# Shaping a minibinder against an ACT domain-containing protein

The starting design is a helical minibinder of 66 residues that rests its first and third helices against an ACT domain-containing protein from Alphaproteobacteria.

Target: MTAFLGASPVSNYQIVSCFSVSAAVDPSVMPRVMAVFAQLGFVPDKWYSTIDGLDGDKLIIDIQMGGLNGSQAEHLAQSIRQIVQVDTVLTSEKRPLATLAHD

Starting design: SRSDEARERIYEIMYKLWEYYLQGDREGTERQIEEGRNLIEELKKDEKNRPALKILAMLIELVENN

The predicted pose of the binder on its target:
Amino acid sequence: MTAFLGASPVSNYQIVSCFSVSAAVDPSVMPRVMAVFAQLGFVPDKWYSTIDGLDGDKLIIDIQMGGLNGSQAEHLAQSIRQIVQVDTVLTSEKRPLATLAHD
Amino acid sequence: SRSDEARERIYEIMYKLWEYYLQGDREGTERQIEEGRNLIEELKKDEKNRPALKILAMLIELVENN
């Protein structure tokens, strides 16, 4: 288990971009989203996907990547939005220093 | 070009791997894992496709651990 004790990634002050992709349940969505990252020369730090529980008709992909500036993150989000099965892309940022939470 | 053809091969494996995995097709999944690893080794010096190869490797690892 990699505990976030504040000495690892948070100490580099790198902003972490977060993308929450909501899409139709379709096996091609995950590879298409990842291809957007690859085509732009980016590799996510990690991602997680799940099926939304009510009717099982939504795929959620949560992706995190540090080191992106705002223009790069917006470009990625806009590129993902072009995928026909994608309904929405929500973006946010995590700040490792802010996760130390003593501002 | 040769790098463009390599890129298409990487994406094709990603698509097939994920599709077989979600279908529960173990034989298809294992075939794509083997093909993916062979392609990663074949293209290990291809700097242009390095991000795609890293993502393929991450996908293979995810599939194998689940």

On binder helix 1, Y11 and Y15 lie against A35 and P31 of a target helix. W18 reaches target M30 and the loop residue P27, which binder E19 and L22 also touch. On helix 3, P51 meets target A38 and G41, K54 meets V43, and I55 sits among M34, A38 and P44. Binder M58, L59 and L62 gather around W47 on a target strand.

All structures and effects here are predictions, and real binding may differ. Each design is compared with the baseline, the best design up to that point.

## L22M/A52K

What happens with methionine at binder position 22 and lysine at 52?

Result: The modelled interaction gets weaker, and the starting design remains the baseline. M22 lies against target P27 as leucine did, while K52, like alanine, only grazes A38. These contacts do not explain the decline, and either substitution could be responsible.

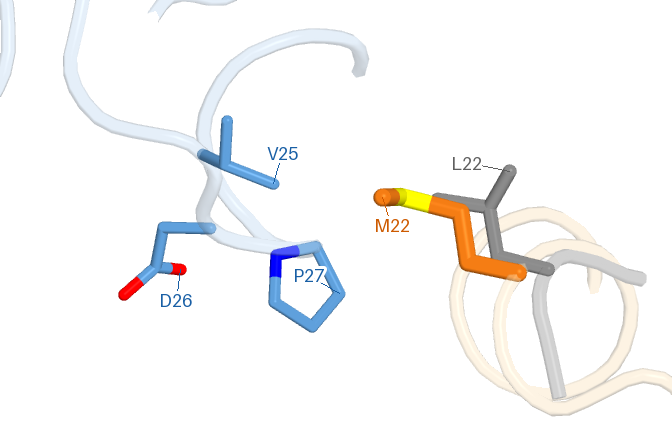
L22M beside target V25, D26 and P27, with the old side chain gray, the new one orange and target residues blue. The close-ups each come from a single predicted structure, whose polar contacts are dashed; the discussion ignores those that don't recur across predictions.

## L62I

Does it matter whether binder position 62 holds leucine or its isomer, isoleucine?

Result: The modelled interaction gets stronger, and L62I enters the baseline. Both side chains rest on target W47. Isoleucine branches closer to the backbone and may fit the flat indole ring better, although the unchanged contact cannot establish that.

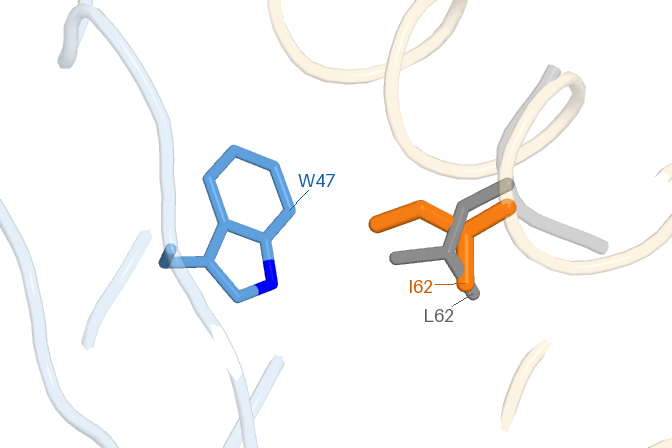
L62I next to target W47.

## M58R

One helical turn earlier, what does arginine do in place of methionine?

Result: The modelled interaction becomes much weaker, so M58 stays. Methionine lies against target W47, whereas the arginine design has no reliable predicted placement. Arginine can stack on tryptophan, but here the cost of partly burying its charge probably outweighs any such benefit.

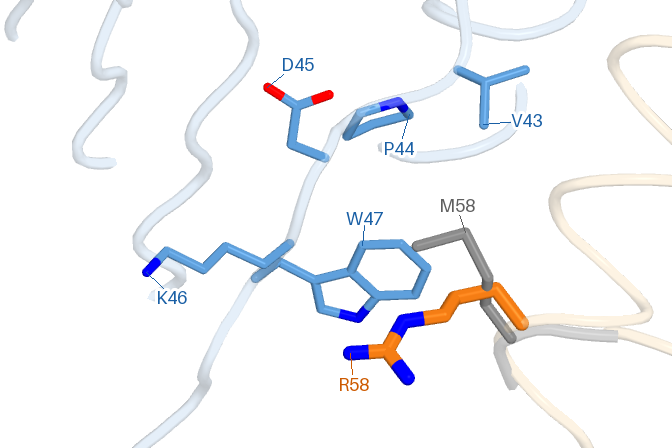
M58R near the target stretch from V43 to W47.

## E19S

How does the design respond when a glutamate on helix 1 becomes serine?

Result: A stronger modelled interaction brings E19S into the baseline. Glutamate pressed against target P27, which serine only brushes. Binder Y15 now reaches P27 and S28, and W18 reaches the target's L59, while the binder's own L59 leaves W47. Removing a long, charged side chain may let helix 1 settle more closely.

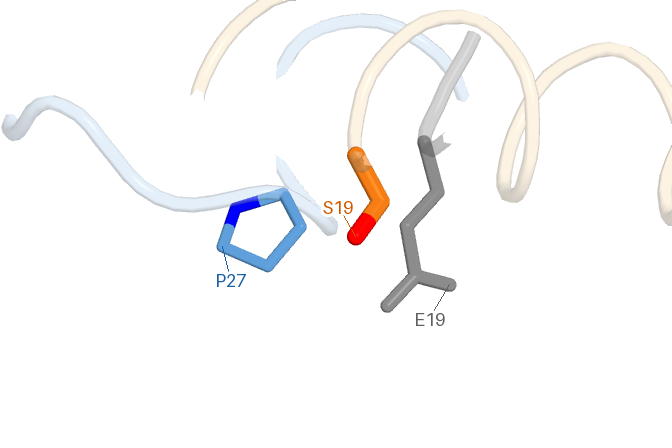
E19S beside target P27.

## S19K

And what if that serine becomes lysine?

Result: The modelled interaction weakens sharply, and serine is kept. Lysine restores fuller contact with target P27, but binder W18 loses target P31 and L59, and binder L22 loses V25. New contacts from W18 to target S49, P51 to A38 and I55 to W47 do not compensate. Since glutamate and lysine both trail serine, the likely problem is length, or charge of either sign.

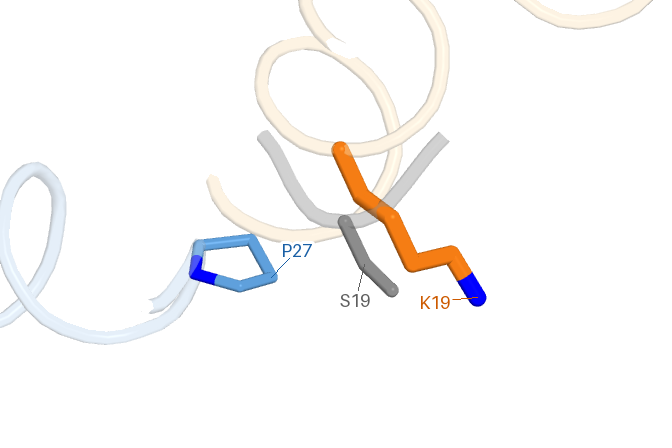
S19K beside target P27.

## I55A

What follows from alanine in place of isoleucine on helix 3?

Result: This design has a far weaker modelled interaction, and I55 stays. Isoleucine fills the space among target M34, F37, A38 and P44. With alanine, the binder cannot be placed with confidence. A lone methyl group probably leaves this hydrophobic hollow unfilled.

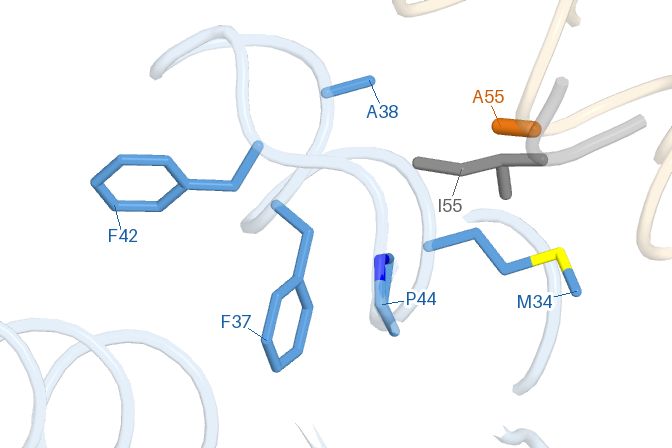
I55A among target M34, F37, A38, F42 and P44.

## A52Y

How does tyrosine compare with alanine at binder position 52?

Result: The modelled interaction gets weaker, so alanine remains. Where A52 skims target A38, tyrosine lies against both A38 and Q39. Elsewhere, binder Y11 moves from A35 to P31, Y15 loses P31, and P51 trades V43 for A38. The ring seems to gain its local contact by displacing the rest of the binder.

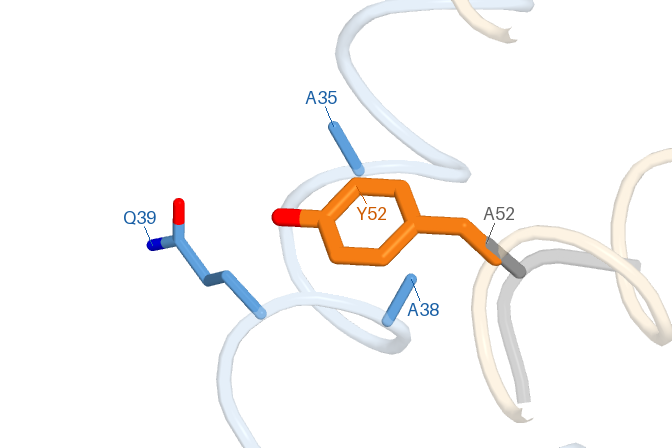
A52Y near target A35, A38 and Q39.

## L22Q

What is the effect of a polar glutamine at binder position 22?

Result: Glutamine makes the modelled interaction weaker and is not kept. Leucine covers target V25, D26 and P27, but glutamine just grazes P27. Binder W18, P51 and I55 also lose target L59, V43 and F37, respectively, though Y11 gains Q39 and binder L59 regains W47. An amide is probably a poor substitute for a branched hydrocarbon against this loop's valine and proline.

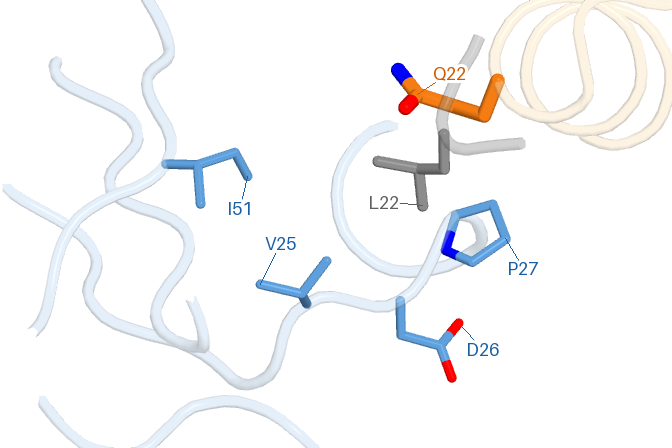
L22Q with target V25, D26, P27 and I51.

## Y15D

What does aspartate do in place of the tyrosine at binder position 15?

Result: The modelled interaction is much weaker, and the baseline keeps Y15. Tyrosine spans target P27, S28 and P31, while aspartate reaches only P31. Aromatic rings pair well with proline rings, so the loss plausibly comes from replacing that broad surface with a short, charged group.

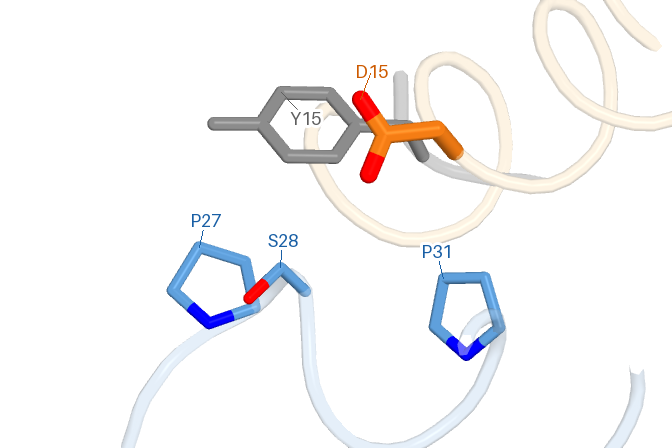
Y15D facing target P27, S28 and P31.

## K54T

How does the design fare when a lysine on helix 3 becomes threonine?

Result: With threonine the modelled interaction gets weaker, so K54 stays. Both residues touch target V43, leaving the cause unclear. Lysine's long hydrocarbon stem may cover the valine better, and threonine is generally less comfortable in a helix.

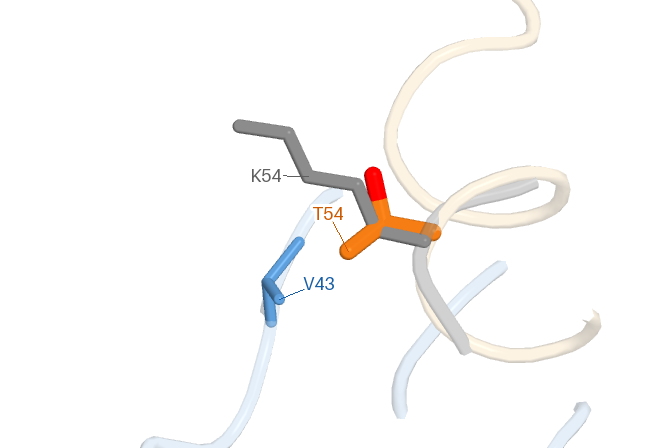
K54T next to target V43.

## P51H

What happens when the proline at binder position 51 becomes histidine?

Result: The modelled interaction weakens greatly, and P51H is dropped. Histidine keeps proline's contacts with target G41 and V43 and even adds a hydrogen bond to the G41 backbone, so the contacts alone do not account for the outcome. Its bulkier, polar ring may be costly to fit against this loop.

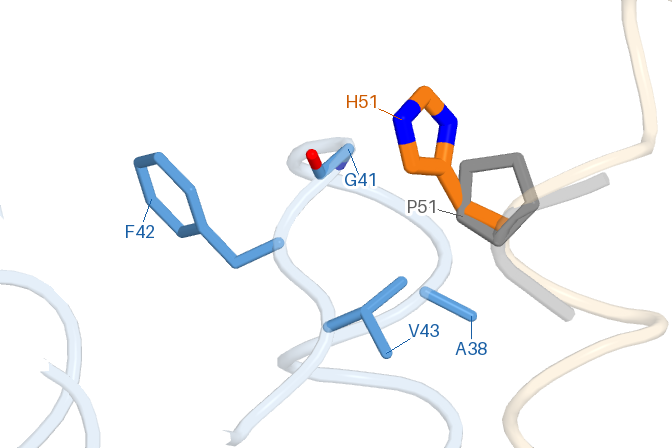
P51H near target A38, G41, F42 and V43.

## M14H/L22A

What do histidine at 14 and alanine at 22 do together on helix 1?

Result: The pair gives a much weaker modelled interaction, and neither substitution is kept. In the baseline, M14 lightly touches target P31 and M34, and L22 covers V25, D26 and P27. The new design has no dependable predicted position. Lost loop coverage would fit the glutamine result at 22, but a polar histidine near M34 could also be to blame.

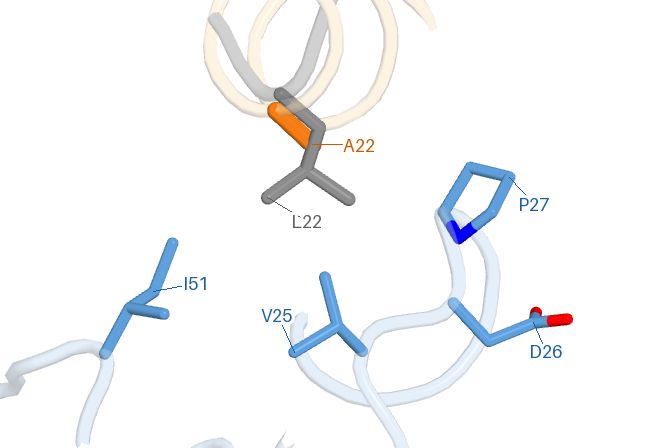
L22A, laid onto the baseline's pose, with target V25, D26, P27 and I51.

## P51A/I55L

What about alanine at 51 together with leucine at 55 on helix 3?

Result: The modelled interaction gets stronger, and both substitutions join the baseline. A51 keeps target G41 but gives up V43. L55 retains isoleucine's contacts with M34, F37, A38 and P44 and extends to W47. Leucine may fill the hollow more completely, and alanine may let the helix sit differently, but their contributions cannot be separated.

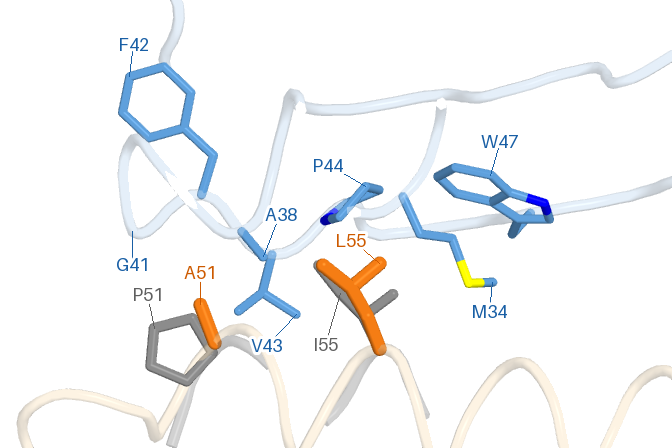
P51A/I55L with target M34, A38, G41, F42, V43, P44 and W47.

## L59F/I62F

How does helix 3 respond to phenylalanine at both 59 and 62?

Result: A far weaker modelled interaction leaves the baseline as it is. Binder L59 normally lies against target M34, and I62 against W47. With both rings present, no convincing arrangement of the complex emerges. The positions stay hydrophobic, so crowding is a reasonable guess, from either ring or both.

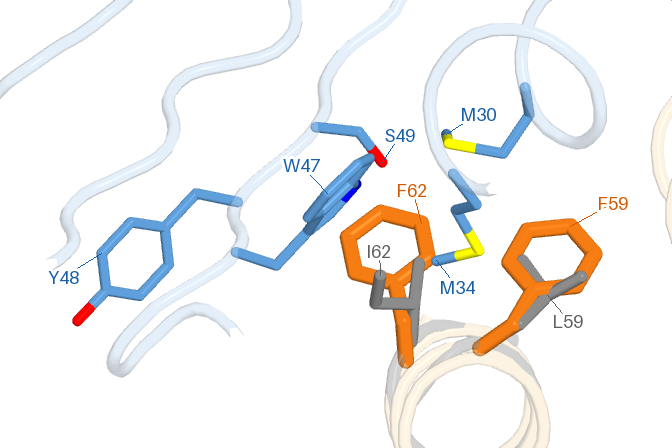
L59F/I62F, laid onto the baseline's pose, with target M30, M34, W47, Y48 and S49.

## W18I

What changes when the tryptophan on helix 1 becomes isoleucine?

Result: The modelled interaction stays about the same, and the baseline retains W18. Isoleucine keeps target P27, M30 and P31 but loses the target's L59. Binder Y21 gains target I51, and L22 gains I51 and D52 while losing D26. Binder L55 also loses F37. These gains and losses may balance, suggesting that a smaller hydrophobic residue can serve at 18.

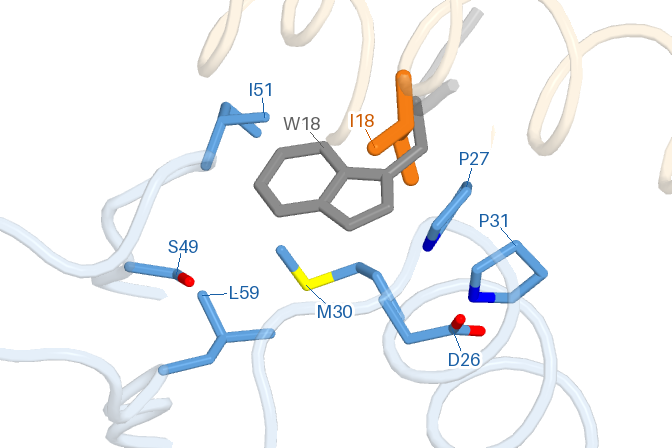
W18I among target D26, P27, M30, P31, S49, I51 and L59.

## Y11L/A52G

What comes of leucine at binder position 11 combined with glycine at 52?

Result: There is little change in the modelled interaction, and the pair is not adopted. Tyrosine rests on target A35, which leucine only brushes, and glycine skims A38 much as alanine does. Both positions appear peripheral, although opposing effects could be cancelling.

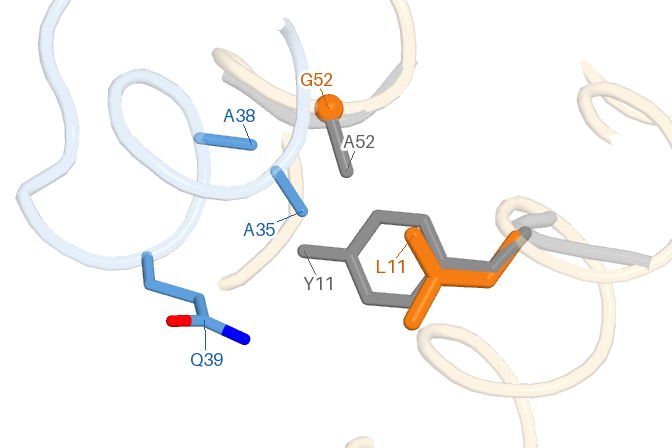
Y11L/A52G near target A35, A38 and Q39.

## What the predictions favor

The best design carries E19S/P51A/I55L/L62I. Its modelled interaction is much stronger than that of the starting design, and its interface is predicted with confidence.

Final design: SRSDEARERIYEIMYKLWSYYLQGDREGTERQIEEGRNLIEELKKDEKNRAALKLLAMLIEIVENN

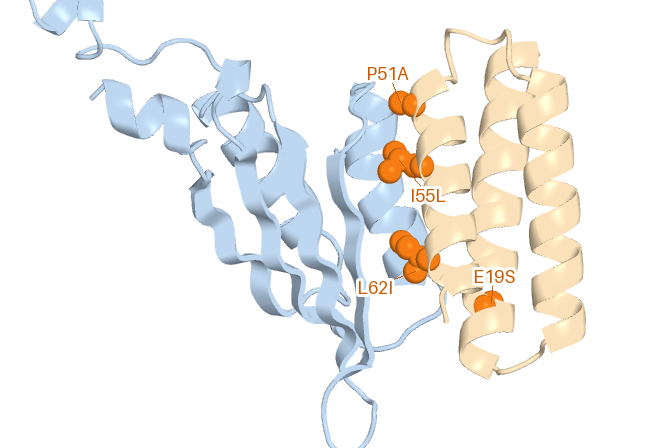
The whole final complex, with the target pale blue, the binder pale orange and the side chains that differ from the start as orange spheres.

The predictions favor a largely hydrophobic interface with two main parts. On helix 1, tyrosine at 15 and leucine at 22 cover the target surface from V25 to P31, with M14 alongside against P31 and M34. Position 18 accepts tryptophan or isoleucine, while 19 does best with a small, uncharged serine.

On helix 3, position 55 needs a substantial aliphatic side chain for the hollow formed by target M34, F37, A38 and P44, and the best design pairs leucine there with alanine at 51. Methionine at 58 and isoleucine at 62 suit target W47, and binder L59 rests on M34. Lysine is preferred to threonine at 54, beside target V43.

The predictions argue against charged replacements at 15, 19 and 58, glutamine at 22, alanine at 55, bulky rings at 51 or 52, and paired phenylalanines at 59 and 62. They favor nonpolar side chains sized to the available space, and an added contact or hydrogen bond is no guarantee of a gain.